Shaping a nanobody against a DUF1905 domain

A proline sits in a loop of the DUF1905 domain-containing protein from Chloroflexota, in a patch otherwise rich in serine and threonine. This patch is the site for our nanobody. Every structure and every effect on binding described here comes from computation, with no experiment behind it.

Target sequence: MSTTVEKTFVATVQIEGSFIFVALPFSPRQIWGARPRYRVAGTINGIPVSGTLGALQQDYFLRLSKAWLRDSGIEPGTHVTVQLTVISSDT

Starting nanobody: QVQLVESGGGVVQPGRSLRLSCAASGSGYEILVMGWYRQAPGKQRELVASIIVESGSTNYADSVKGRFTISRDNSKNTMYLQMNSLKPEDTAVYYCYAFAIDRANFDGDDADIYWGQGTQVTVSS

Folding the sequences together gives this model.
Amino acid sequence: MSTTVEKTFVATVQIEGSFIFVALPFSPRQIWGARPRYRVAGTINGIPVSGTLGALQQDYFLRLSKAWLRDSGIEPGTHVTVQLTVISSDT
Amino acid sequence: QVQLVESGGGVVQPGRSLRLSCAASGSGYEILVMGWYRQAPGKQRELVASIIVESGSTNYADSVKGRFTISRDNSKNTMYLQMNSLKPEDTAVYYCYAFAIDRANFDGDDADIYWGQGTQVTVSS
Repeated sequence: MSTTVEKTFVATVQIEGSFIFVALPFSPRQIWGARPRYRVAGTINGIPVSGTLGALQQDYFLRLSKAWLRDSGIEPGTHVTVQLTVISSDT
Repeated sequence: QVQLVESGGGVVQPGRSLRLSCAASGSGYEILVMGWYRQAPGKQRELVASIIVESGSTNYADSVKGRFTISRDNSKNTMYLQMNSLKPEDTAVYYCYAFAIDRANFDGDDADIYWGQGTQVTVSS
């Protein structure tokens, strides 16, 4: 049995130049505590994702690849459901 | 490397049920997400259902919500897809997958997708 904290939220898949990403509408520190980095895993619309959260100023985001977006069938700019948790073996 | 073995496919009449199984084996990996995709002839592969291993949270394609249930037995490292009220449009090859990361190499951000060989489900009268 696992009691790991998971966050589910609605986001949009955004494209800015070569960057494809979803932004987090919350502070990872408030959910998962202070960490040198936030390695996460979960799904976007049920499609598996993982990665290390990027940060710009006070905002955090999860970068996605072009291949992931193409294979997902998701239209950029539409709302998606994101489910994420930190990977517990981040040491 | 993660190895996946599917079972439970077959031919059934509309309205009937099938239960698919996917047994995962391998060591040194952490499975993060498991799930099912399906592919009908001439169509693109589509997500059916997924389960996040750590939390147990599930996701379903709209076309199967209320009819299909994904579950996992941690003690046997086996995932199931209960498919009720089957329709002809559910006819496809069903592939289980595991999205997993090597425990010894967490400095990379790369989890890999591992696929089963597929099991045929045919719903016809």

Numbering is sequential along each chain. The proline is target P48, and the nanobody meets it with V33, Y97 and F99. Mutations are always in the nanobody, and each mutant is compared with the current lead, initially the starting design.

We begin with L32K in CDR1, and predicted binding drops sharply. Leucine rests against target A41, whereas the mutant has no reliable pose. A charged lysine is probably a poor partner for this nonpolar spot on a strand.

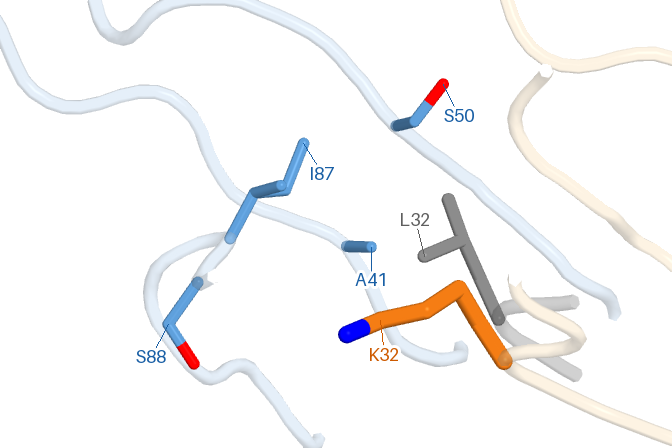
L32K beside target A41 and I87, with the old side chain in gray, the new one in orange and target residues in blue. The close-ups each come from a single predicted structure, whose polar contacts are dashed; the description keeps to bonds found in a majority of the models.

For F106E in CDR3, the computed verdict is neutral. The ring lay against target R39, while glutamate hydrogen-bonds through its backbone to target R37. Nanobody D109 also loses its salt bridge to R39. Placing an acid near arginines brings no net gain here, and the lead stays.

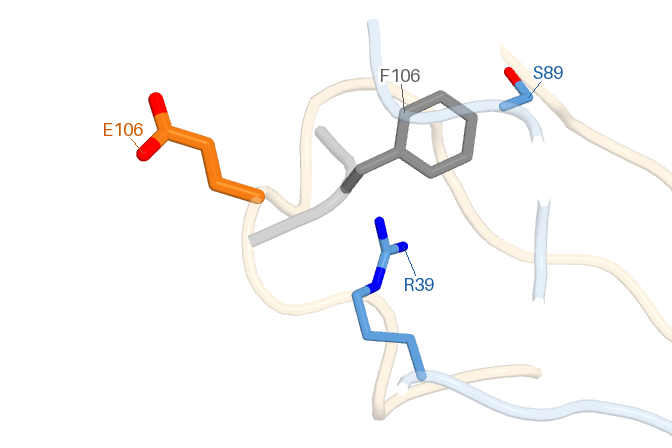
F106E with target R39 and S89.

Pairing L32T with S50D in CDR2 greatly reduces modelled binding, and no trustworthy pose emerges. Threonine offers target A41 less nonpolar surface, and aspartate cannot donate the hydrogen bond that serine gives to the backbone of target G46. Either could be responsible.

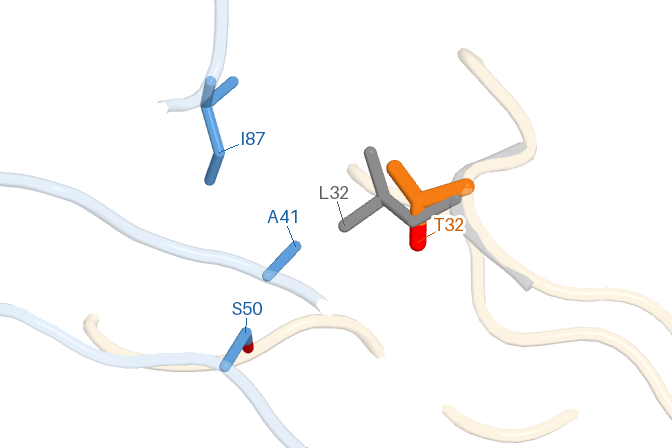
L32T, laid onto the earlier design's pose, with target A41, S50 and I87.

With E54A in CDR2, predicted binding rises. Glutamate hydrogen-bonded to target S2 and T4 and leaned on T4 and T85, while alanine only grazes T85. Those bonds may not have repaid the cost of drawing a flexible, charged side chain out of water. This mutant becomes the current lead.

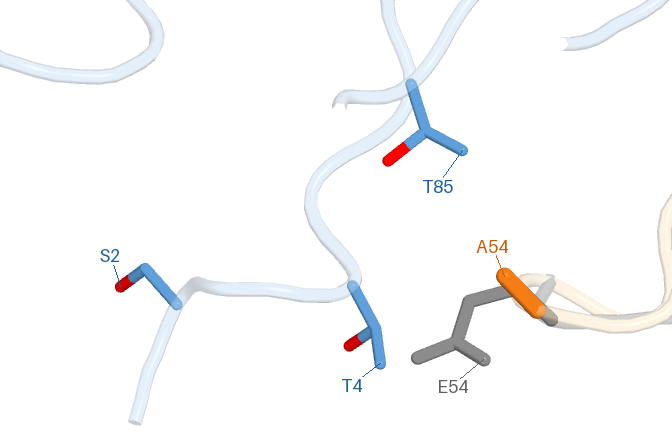
E54A with target S2, T4 and T85.

For A111T in CDR3, the prediction is unfavorable. Both residues just brush target S50, so the contacts do not explain the loss. Alanine stays.

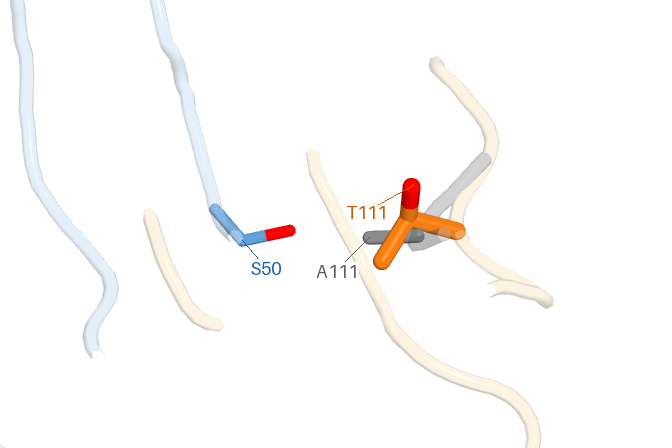
A111T with target S50.

Combining E30L in CDR1 with I113M in CDR3 improves computed binding. Position 30 trades a hydrogen bond to target S88 for light contact with S88 and T91. Flexible methionine settles against target P48, which isoleucine hardly reached, and nanobody F106 gains contact with target I87 and S88. Better nonpolar packing is a plausible cause, though neither mutation can take sole credit. Both enter the lead.

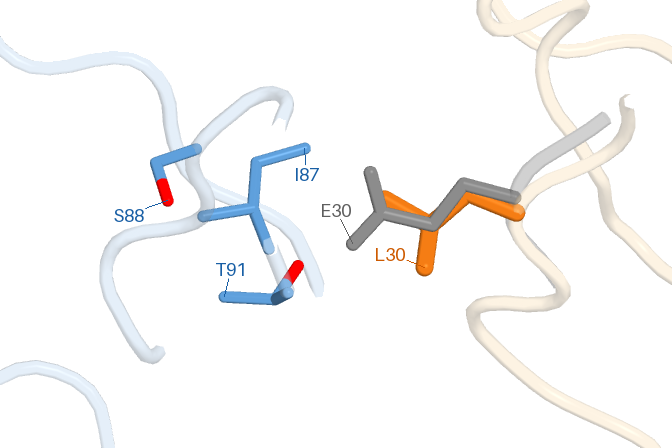
E30L with target I87, S88 and T91.

After S57G in CDR2, binding rises in the model. Serine hydrogen-bonded to target E6, and glycine does so through its backbone. Nanobody T58 gains a backbone hydrogen bond to target Q83 and nanobody S55 reaches target T85, although V33 loses touch with target T43. Glycine's freedom may let the backbone fit more closely. The lead takes this mutation.

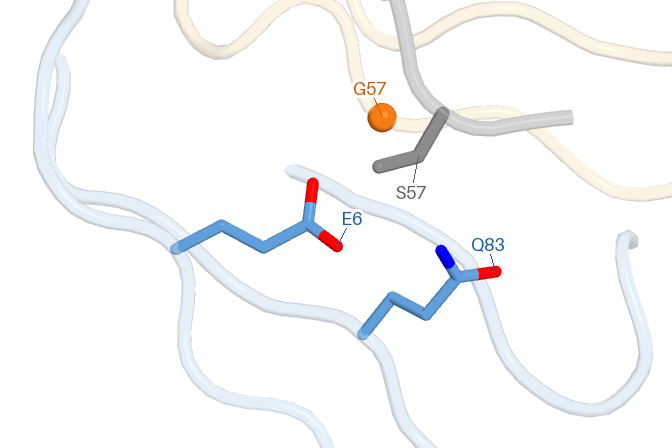
S57G with target E6 and Q83.

The predicted verdict on I52F, also in CDR2, is strongly unfavorable. Isoleucine nestles against target G42, T43 and Q83, but the mutant cannot be placed with confidence. A rigid ring probably needs more room than this spot offers.

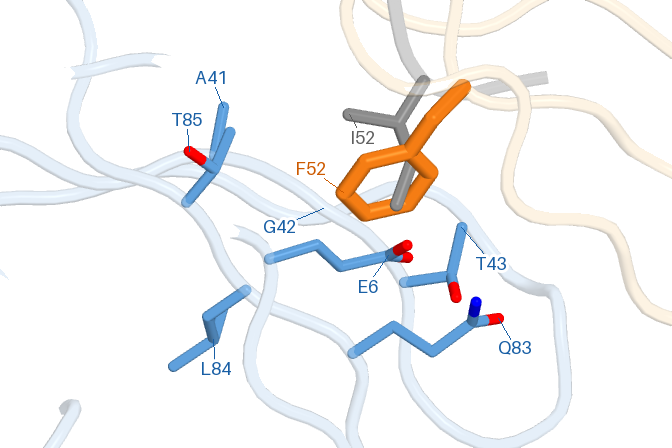
I52F with target G42, T43 and Q83.

Making F99V and F106S together in CDR3 cuts modelled binding severely, leaving no dependable pose. In the lead, F99 covers target P48, V49 and S50, while F106 spans target R39 and I87 through S89. Smaller side chains likely give up too much surface, but the two effects cannot be separated.

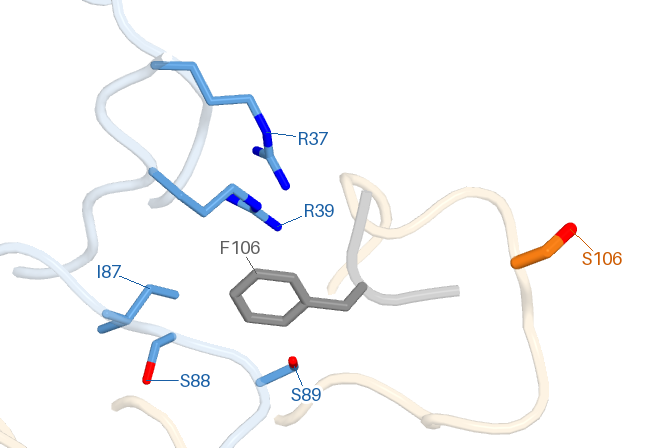
F106S, laid onto the earlier design's pose, with target R39, I87, S88 and S89.

With L32F, predicted binding falls steeply. The ring touches target A41 and I87, as leucine does, but its neighbors shift. Nanobody L30 moves from target T91 to S89, V33 regains target T43, and S55 and D109 lose target T85 and G51, respectively. Together with L32K, this suggests that both size and nonpolar character matter here. Leucine stays.

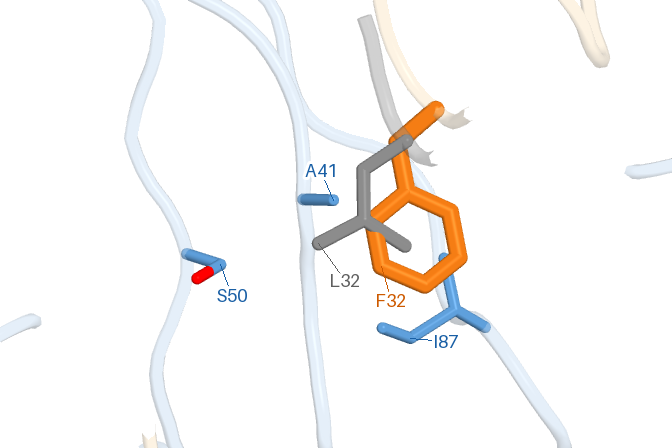
L32F with target A41 and I87.

For L30I, the computed verdict is neutral. Leucine lies against target T91 and isoleucine against S89, so this flexible-looking end of the target seems to accept either shape. The lead keeps leucine.

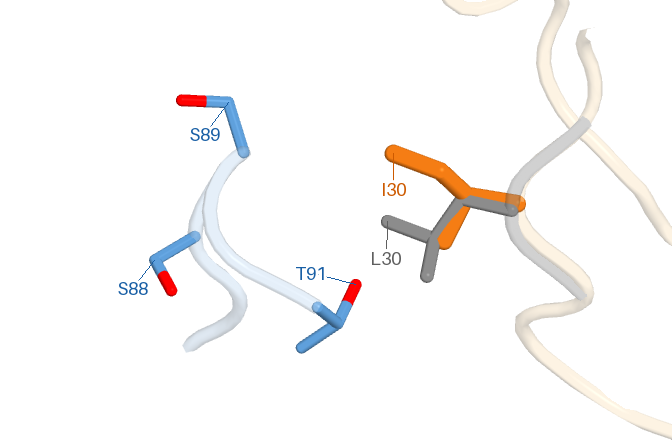
L30I with target S89 and T91.

S55Y in CDR2 reduces predicted binding. Tyrosine retains serine's hydrogen bond to target E6 and its contact with T85. However, the backbone bonds from nanobody G57 to target E6 and from T58 to target Q83 disappear, while V33 regains target T43. The bulky ring may push CDR2 out of place, and serine stays.

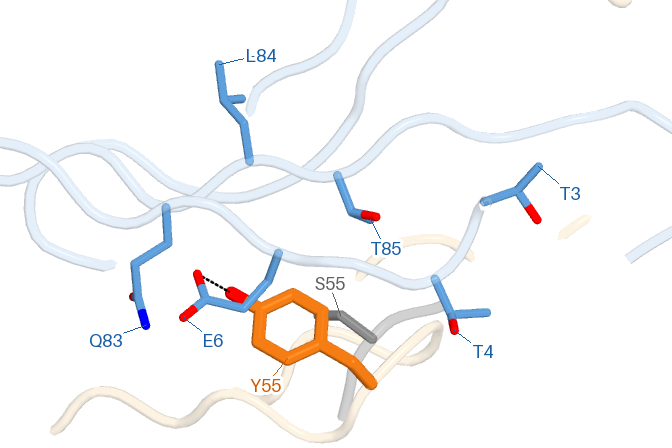
S55Y with target E6, Q83 and T85.

With F99H, binding holds steady in the model. Histidine stays against target P48 and swaps packing on V49 and S50 for a hydrogen bond to S50, while nanobody D109 loses target G51. A polar ring can apparently stand in for phenylalanine, but the lead is unchanged.

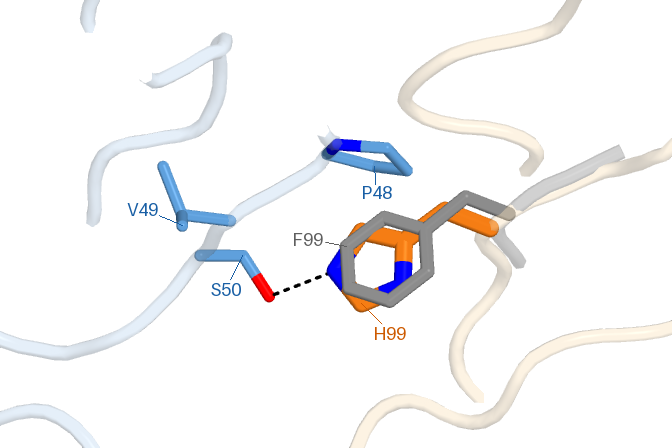
F99H with target P48, V49 and S50.

For S55N with F99N, the prediction is strongly unfavorable. N55 keeps the bond to target E6 and adds contact with T4, but N99 touches only target P48. Nanobody I52, G57 and D109 lose their links to target T43, E6 and G51, respectively. Losing the ring at 99 is a plausible cause, although N55 may share the blame.

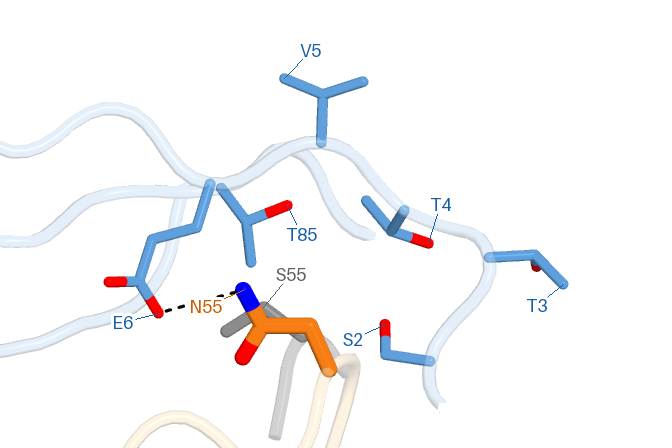
S55N with target T4, E6 and T85.

V33T in CDR1 together with S55T does essentially nothing to computed binding. T33 keeps target P48 but loses G42, and T55 keeps the bond to target E6 while reaching T4. Nanobody G57 loses its bond to E6, and D109 leaves target G51 and trades its salt bridge with target R39 for a backbone hydrogen bond. These modest changes in side chain seem tolerated as a pair, but neither is adopted.

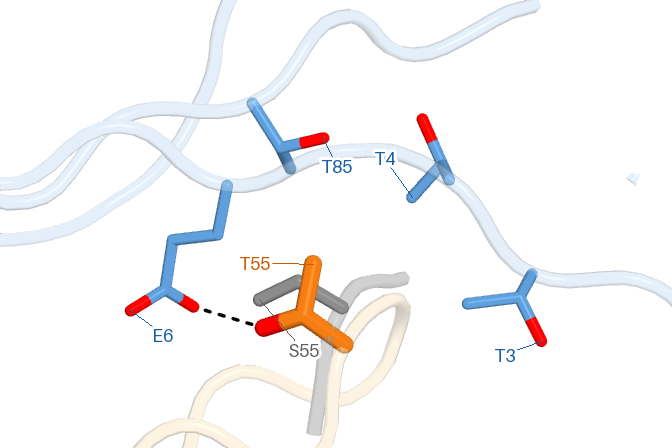
S55T with target T4, E6 and T85.

After A54V, predicted binding holds steady. In the current lead, alanine's backbone hydrogen-bonds to target T4, whereas valine instead presses against target T4, T85 and T91. Packing appears to offset the lost bonding, and alanine stays.

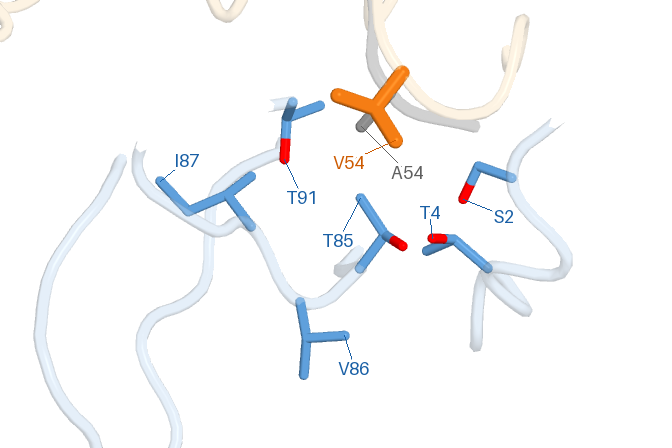
A54V with target T4, T85 and T91.

For N59D in CDR2, the modelled verdict is neutral. The two similarly shaped side chains both rest on target G46, and the added charge finds no partner. Asparagine stays.

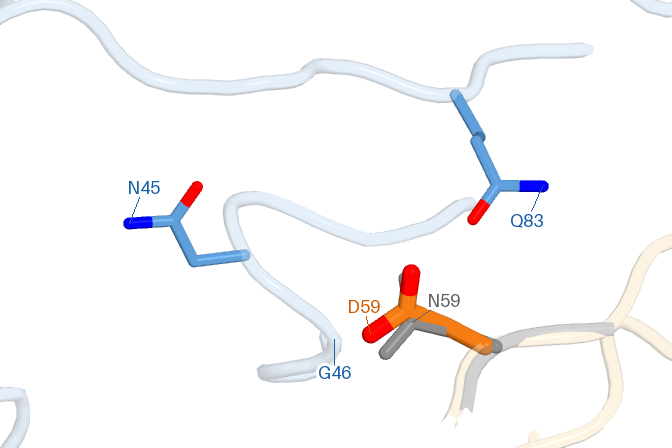
N59D with target N45, G46 and Q83.

The best design carries E30L, E54A, S57G and I113M. It is predicted to bind far better than the start, with a confidently modelled interface.

Final nanobody: QVQLVESGGGVVQPGRSLRLSCAASGSGYLILVMGWYRQAPGKQRELVASIIVASGGTNYADSVKGRFTISRDNSKNTMYLQMNSLKPEDTAVYYCYAFAIDRANFDGDDADMYWGQGTQVTVSS

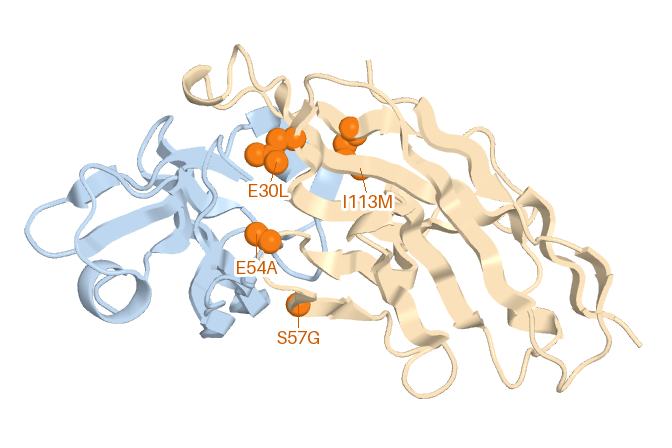
The final complex, with the target in pale blue, the nanobody in pale orange and side chains that differ from the start as orange spheres.

The predictions favor a binder with medium-sized aliphatic side chains at the center: L32 against target A41 and I87, and I52 against target G42, T43 and Q83. Avoid phenylalanine at either position and lysine at 32. Target P48 is covered by nanobody V33, Y97, F99 and M113, and position 99 appears to want a ring, either phenylalanine or histidine. Leucine or isoleucine suits position 30, and alanine is preferred to threonine at 111.

Along target T4, E6 and Q83, the predictions favor a compact CDR2: alanine or valine over glutamate at 54, a small hydrogen-bonding residue over tyrosine at 55, and glycine at 57. At the target's arginines, nanobody D107 pairs with R37 and D109 with R39, though the latter salt bridge can be lost without a net predicted cost. Overall, this target seems to reward close fit more than added charge or bulk.